Biochemist: The target is a SLOG family protein from Enterococcus cecorum: MKKRKIIAITGYRNYELGIFQAKDPKLAILYKFIKHSLRQLIDNGAQWFIIGGNLGVELWSAQMAFELKNEGYDIQIGVLLPFQNFGENWQGYNQQTFEEVIQQADYLNFVSQKTYSDPSQLRNHSQFIVSHADVMWAIYDKEFPGKSQYLLKEWGQTGKN

The starting binder is: MRLRLSREAREDIAEEARRYGVRILDFEERRDPETGEIVAEGLPFELKGDPIRVYAYVEEKKR

The two are predicted to dock like this:
């Protein structure tokens, strides 16, 4: 039996890519890229995908993973939010996308069991995610820095690049 | 772990781009210099008139 792998997913936020609507053609293209990429990861032994709940690639990837699960792939989607009021101020497309993802998650939990009070909660969140993942899958280019740079820096420190 | 999309997958993505008139440049690869394994695949498309490479990285944790 293959070793079951946990894949952490991160990447650009939607606003870093200039994507603000579900109908944006860039998103339709990214959905196909993500879905094909996740299918390849599943074929290579991925069983869990975990995300931190961030807007953009993380939520979009969860939606594509749910589609793959509905197609019959044996996978689980975990959502590990940094603190209990995470996302409370999101509206419109962002709010709807977030709510759709947390409603479908196979596992939902909070790294900090309290509301936001301190930046260390975000660092602890990143550390928790990288410590529990076997593989990092990220949509990112270091020549165009974005919010994922902090999680990827943490990931690199655990592997000592 | 391999991260290279099949020809069929790449064609499916390119067809979607053509449907919307979005320009995709050629897909790009990055390899681990020690193992030769593909560890990233780029999906380049234009952003504000400039070509941008959006890489998907896969990296296993070292033991």
């Amino acid at each position: 039996m293959k070793k079951r792998k946990i894949i952490a997913i991160t990447g650009y936020r939607n606003y870093e890519l200039g994507i603000f609507q579900a109908k944006d053609p860039k998103l339709a293209i990214l959905y196909k890229f993500i879905k094909h990429s996740l299918r390849q990861l599943i074929d290579n032994g991925a069983q869990w995908f975990i995300i931190g709940g961030n807007l953009g690639v993380e939520l979009w990837s969860a939606q594509m993973a749910f589609e793959l699960k509905n197609e019959g792939y044996d996978i689980q989607i975990g959502v590990l939010l940094p603190f209990q009021n995470f996302g409370e101020n999101w509206q419109g497309y962002n709010q709807q996308t977030f709510e759709e993802v947390i409603q479908q998650a196979d596992y939902l939990n909070f790294v900090s069991q309290k509301t936001y009070s301190d930046p260390s909660q975000l660092r602890n969140h990143s550390q928790f995610i990288v410590s529990h993942a076997d593989v990092m899958w990220a949509i990112y280019d270091k020549e165009f820095p974005g919010k994922s740079q902090y999680l990827l820096k943490e990931w690199g420190q655990t592997g000592k690049n | 772990m391999r991260l290279r999309l099949s020809r069929e997958a790449r064609e499916d993505i390119a067809e979607e781009a053509r449907r919307y008139g979005v320009r995709i440049l050629d897909f790009e690869e990055r390899r681990d210099p020690e193992t030769g394994e593909i560890v990233a695949e780029g999906l380049p498309f234009e952003l504000k008139g400039d070509p941008i490479r959006v890489y998907a990285y896969v990296e296993e944790k070292k033991r």

Structural biologist: All structures and effects here come from prediction, not measurement, so real binding may differ.

Biochemist: Binder Ala9, in the first helix, rests against target His36. Does the p.Ala9Leu variant hold on more tightly?

Structural biologist: Seemingly not; its predicted grip loosens greatly. No reliable pose emerges, so I can only guess that leucine is too bulky here.

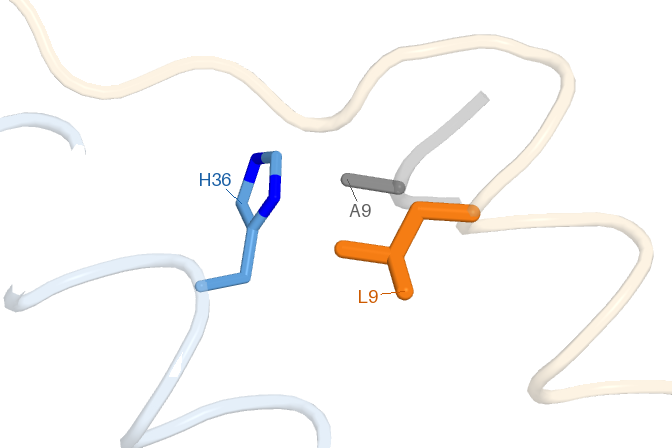
The p.Ala9Leu site beside target His36, with the old side chain gray, the new orange and target residues blue. Throughout, dashed lines are the polar contacts of just the one model drawn; the discussion ignores those that don't recur across predictions.

Biochemist: Binder Leu47, in the third strand, grazes target Leu17. Explain what p.Leu47His does to binding.

Structural biologist: It greatly enhances predicted binding and becomes the baseline. Histidine lies against target Pro25 and Lys26, which probably suit its flat, polar ring. Elsewhere, binder Leu3 gains target Leu41, binder Val22 reaches Pro25, and binder Arg30 forms a salt bridge with target Glu143.

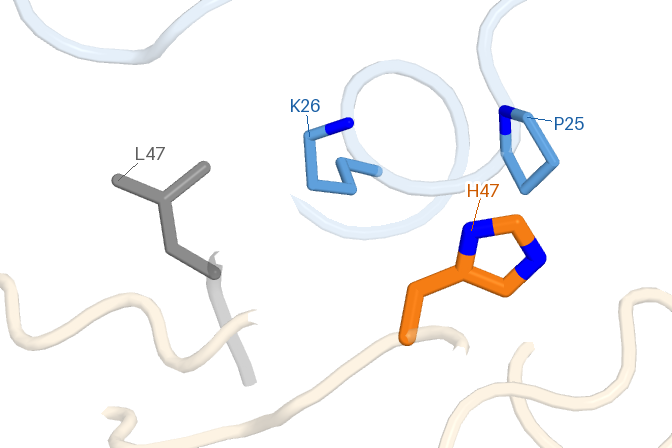
Binder p.Leu47His near target Pro25 and Lys26, with the old binder overlaid on the new pose.

Biochemist: Binder Glu59, in the fourth strand, pairs backbones with target Met136 and both touches and hydrogen-bonds to target Trp155. So if I introduce p.Glu59Met, does binding go down?

Structural biologist: No, predicted binding holds steady, and the baseline stands. Methionine keeps the backbone pairing and nestles against target Met136, Leu152 and Trp155, perhaps offsetting the lost side-chain hydrogen bond.

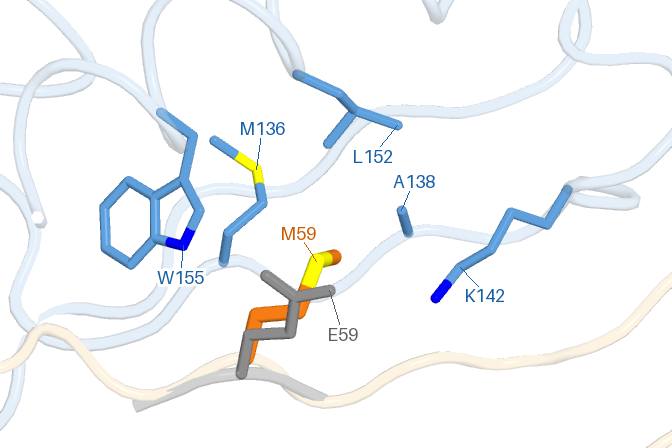
Binder p.Glu59Met with target Met136, Leu152 and Trp155.

Biochemist: On that strand, binder Ala56 meets target Phe33 and Trp137. Should I expect p.Ala56Trp to leave binding intact, or change it?

Structural biologist: Expect a change for the worse, so alanine stays. Tryptophan touches the same residues, and binder Val58 gains Trp137. The contacts don't explain the decline, though the large ring may crowd the site.

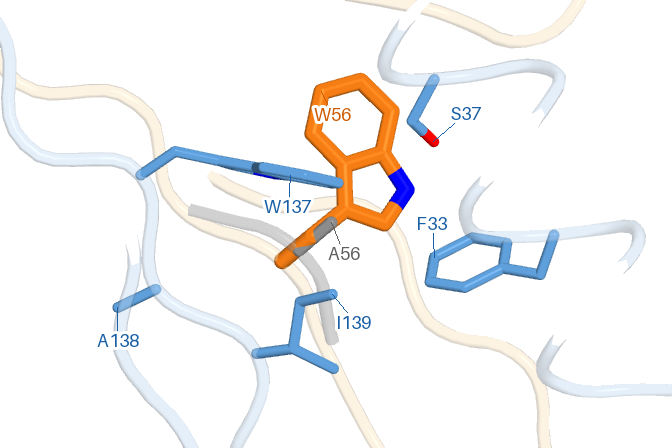
Binder p.Ala56Trp with target Phe33 and Trp137.

Biochemist: Next door, binder Tyr55 pairs backbones with target Tyr140 and leans on target Asp141. Does p.Tyr55Phe tighten the hold?

Structural biologist: Seemingly not; the modelled grip stays similar, and we keep tyrosine. Phenylalanine preserves these contacts, suggesting the hydroxyl contributes little.

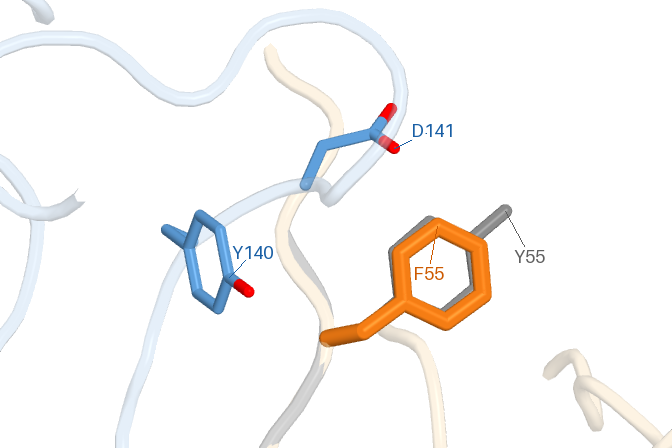
Binder p.Tyr55Phe with target Tyr140 and Asp141.

Biochemist: The baseline's His47 sits against target Pro25 and Lys26. Explain the effect of p.His47Gln.

Structural biologist: It severely impairs predicted binding, so histidine stays. Glutamine keeps Lys26 but loses Pro25. Binder Lys62 gains target Gly159, but binder Val22, Arg30 and Tyr57 lose their links to target Pro25, Glu143 and the Lys142 backbone, respectively. Since leucine also fares poorly, the ring's shape may matter more than polarity or greasiness alone.

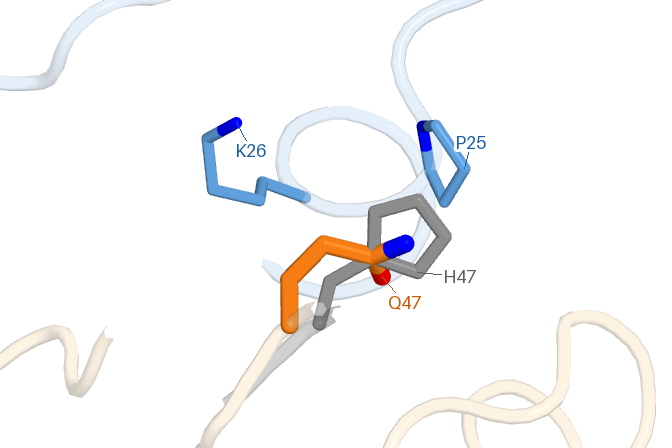
Binder p.His47Gln with target Pro25 and Lys26.

Biochemist: Binder Leu43, in a loop, contacts target Phe33. If I introduce p.Leu43Val, does binding go down?

Structural biologist: No, predicted binding goes up, making this design the baseline. Valine still touches Phe33, so the contacts leave the gain unexplained; a shorter hydrophobic side chain may fit more comfortably.

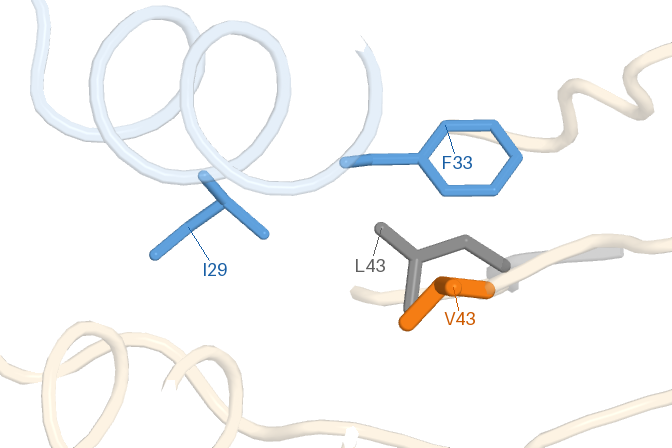
Binder p.Leu43Val with target Ile29 and Phe33.

Biochemist: Binder Phe45, in the third strand, covers target Lys26, Ile29 and Leu30. Should I expect p.Phe45Asn to preserve binding or change it?

Structural biologist: Expect it to become much worse; we keep phenylalanine. Asparagine only brushes Lys26. Among other shifts, binder Ile52 loses target Leu17, and binder Tyr57 loses its hydrogen bond to target Lys142. A small polar amide probably cannot cover this hydrophobic patch.

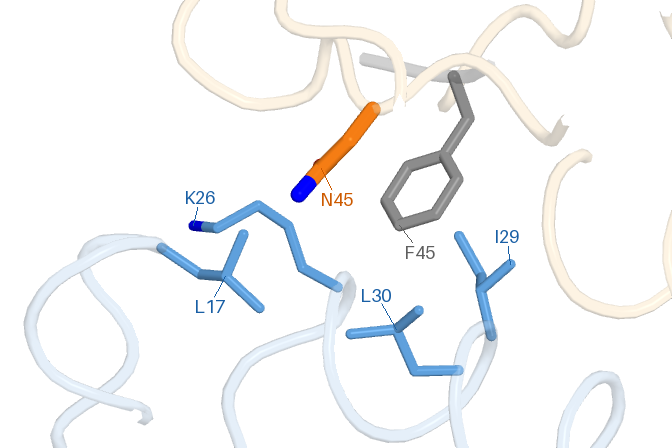
Binder p.Phe45Asn with target Lys26, Ile29 and Leu30.

Biochemist: Binder Tyr20, in the first helix, lies on target Pro25 and Ala28. Does the p.Tyr20Arg variant hold tighter?

Structural biologist: Seemingly not; its computed grip is similar, so the baseline remains. Arginine reaches the same residues, its hydrocarbon stem perhaps standing in for the ring.

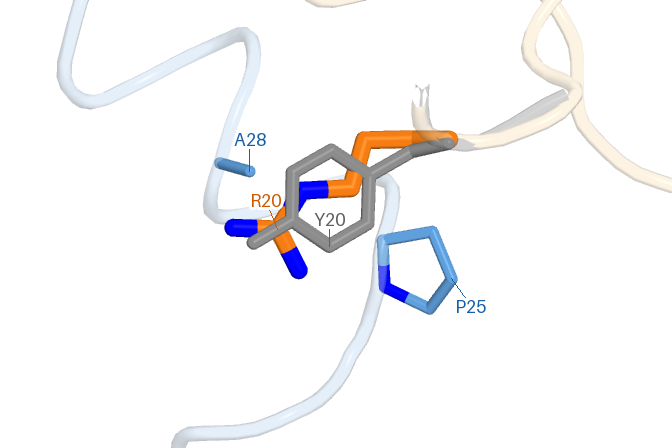
Binder p.Tyr20Arg with target Pro25 and Ala28.

Biochemist: Binder Arg53, in the fourth strand, forms a salt bridge with target Asp141. Explain what p.Arg53Lys does.

Structural biologist: It leaves predicted binding essentially unchanged and isn't carried forward. Lysine merely skims target Tyr12 and Asp141, so that salt bridge looks dispensable.

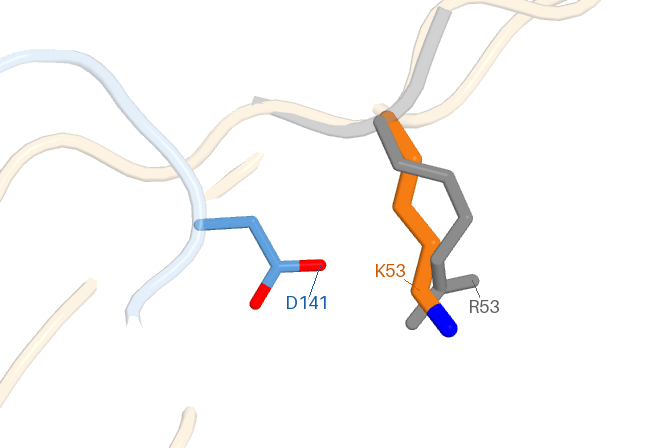
Binder p.Arg53Lys with target Asp141.

Biochemist: Binder Glu60, at that strand's end, hardly reaches target Asp134, Val135 and Trp155. So with p.Glu60Asp, does binding drop?

Structural biologist: No, it holds steady in the prediction, and glutamate stays. Aspartate makes the same faint contacts, so shortening the side chain probably sacrifices little.

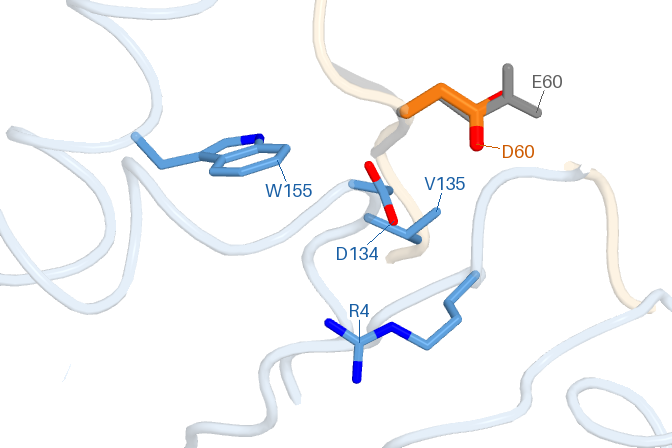
Binder p.Glu60Asp with target Asp134, Val135 and Trp155.

Biochemist: Should I expect p.Glu60Leu, at the same loosely engaged position, to leave binding intact?

Structural biologist: Yes, expect it intact, with no new baseline. Leucine settles against target Val135, while binder Glu59 loses its hydrogen bond to target Trp155. These may cancel, or both may matter little.

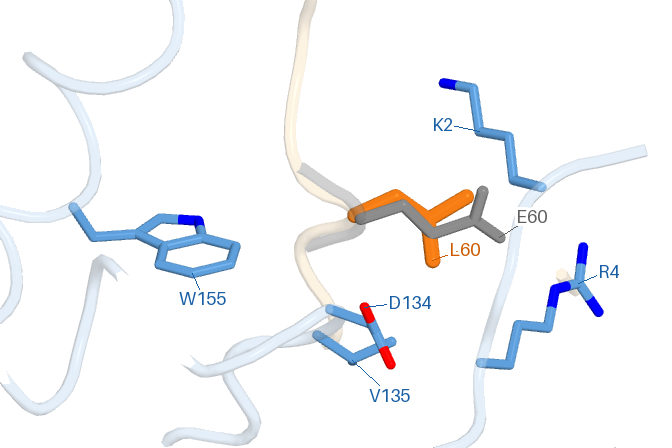
Binder p.Glu60Leu with target Asp134, Val135 and Trp155.

Biochemist: With Val43 now in the binder, Glu59 still bonds to target Met136 and Trp155. Does p.Glu59Met strengthen the hold in this setting?

Structural biologist: Seemingly not; the predicted grip again stays similar, so we retain glutamate. Methionine keeps the pairing and touches target Met136, Leu152 and Trp155, and binder Met1 gains target Leu41. The extra hydrophobic contact apparently brings no net benefit.

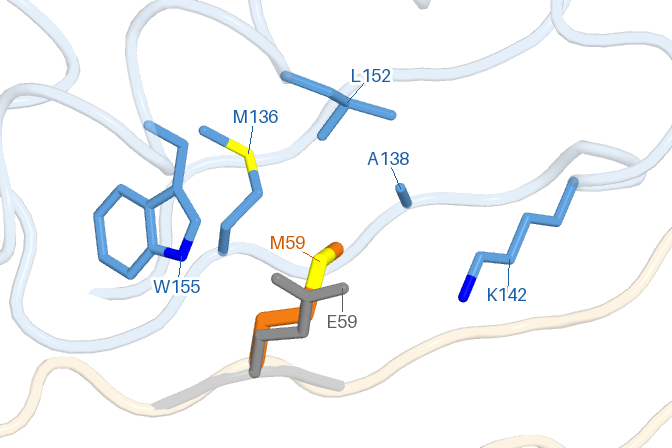
Binder p.Glu59Met with target Met136, Leu152 and Trp155.

Biochemist: Explain what p.Glu59Lys does, reversing the charge beside target Trp155.

Structural biologist: It leaves modelled binding much the same and isn't adopted. Lysine lies along target Leu152 and Trp155 without the side-chain hydrogen bond. Glutamate, methionine and lysine all pair backbones with target Met136, which likely matters more than charge.

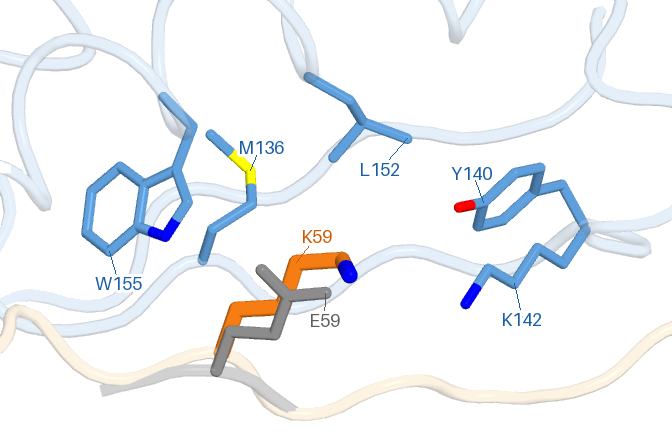
Binder p.Glu59Lys with target Met136, Leu152 and Trp155.

Biochemist: Back to binder Ala56, against target Phe33 and Trp137. If I introduce p.Ala56Asp, does binding go down?

Structural biologist: Yes, predicted binding drops sharply, and alanine remains. Aspartate keeps both neighbours and even hydrogen-bonds to Trp137. However, binder Val54 trades target Tyr12 for Leu30, and binder Tyr57 loses its bond to target Lys142. Burying a charge among aromatic rings is probably costly. Together with the tryptophan result, this suggests a site for something small and nonpolar.

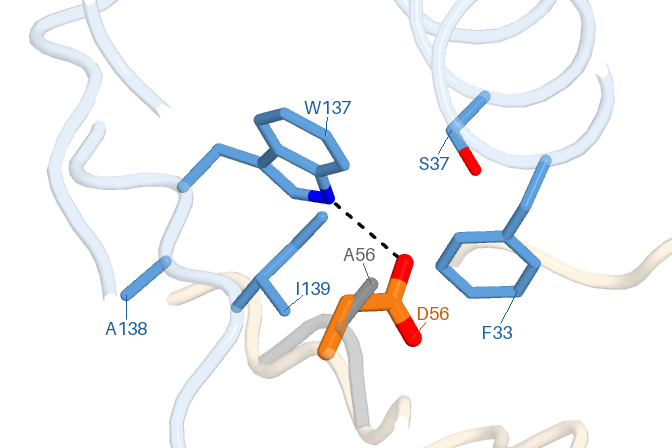
Binder p.Ala56Asp with target Phe33 and Trp137.

Biochemist: And binder Tyr20, on target Pro25 and Ala28: should I expect p.Tyr20Glu to alter binding?

Structural biologist: Expect it to stay intact, leaving the baseline as it is. Glutamate keeps those contacts, and binder Leu3 gains target Trp137. With either charge tolerated, position 20 probably lies at an exposed edge.

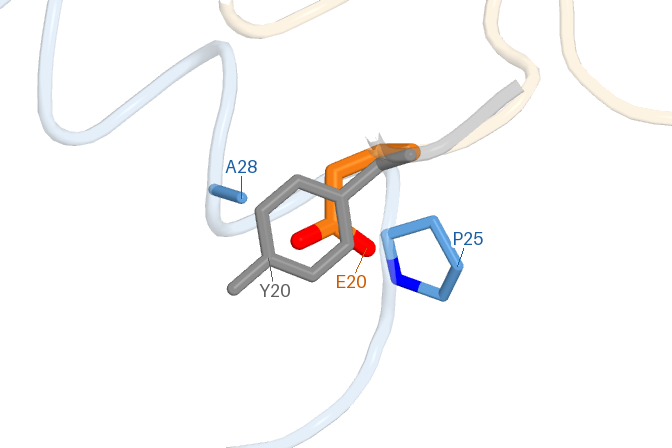
Binder p.Tyr20Glu with target Pro25 and Ala28.

Biochemist: Binder Met1, in the terminal loop, touches target Asn44. Does the p.Met1Arg variant hold on more tightly?

Structural biologist: Seemingly not; the predicted grip is similar, and methionine stays. Arginine scarcely reaches Asn44, suggesting this contact adds little.

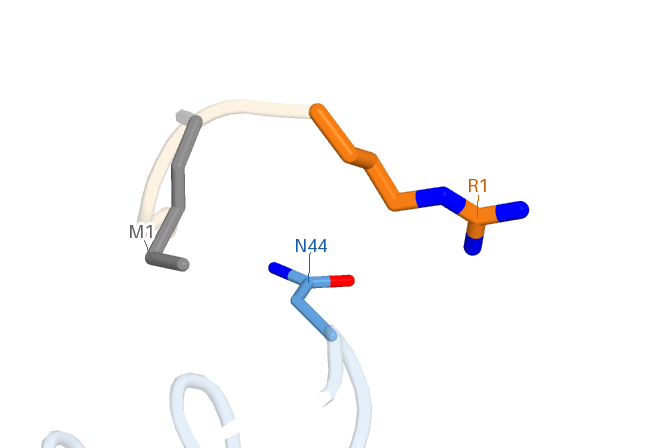
Binder p.Met1Arg near target Asn44, with the old binder overlaid on the new pose.

Biochemist: Which design is best overall?

Structural biologist: The one carrying p.Leu47His and p.Leu43Val, with a confidently modelled interface and far better predicted binding than the start: MRLRLSREAREDIAEEARRYGVRILDFEERRDPETGEIVAEGVPFEHKGDPIRVYAYVEEKKR

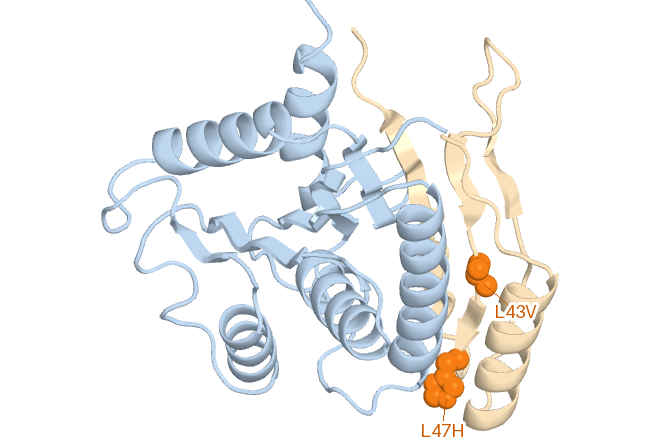
The final complex, with the target pale blue, the binder pale orange and side chains that differ from the start as orange spheres.

Biochemist: What does this target want from a binder?

Structural biologist: The predictions favor a strand that pairs through binder residues 55, 57 and 59 with target Tyr140, Ala138 and Met136, alongside a helix against the target's Pro25 to His36 stretch. There, binder Asp12 forms a salt bridge with target Lys32 and Ile13 meets target Phe33, though neither binder position is varied.

Among the binder's side chains, they favor histidine at 47 against target Pro25 and Lys26, a large hydrophobic ring at 45 over target Ile29 and Leu30, and compact valine at 43 beside Phe33. Alanine is preferred at 9, facing target His36, and at 56, against Phe33 and Trp137. Binder positions 1, 20, 53, 55, 59 and 60 tolerate the substitutions tried.

They argue against bulk at 9 or 56, a negative charge at 56, a small polar residue at 45, and leucine or glutamine in place of the ring at 47.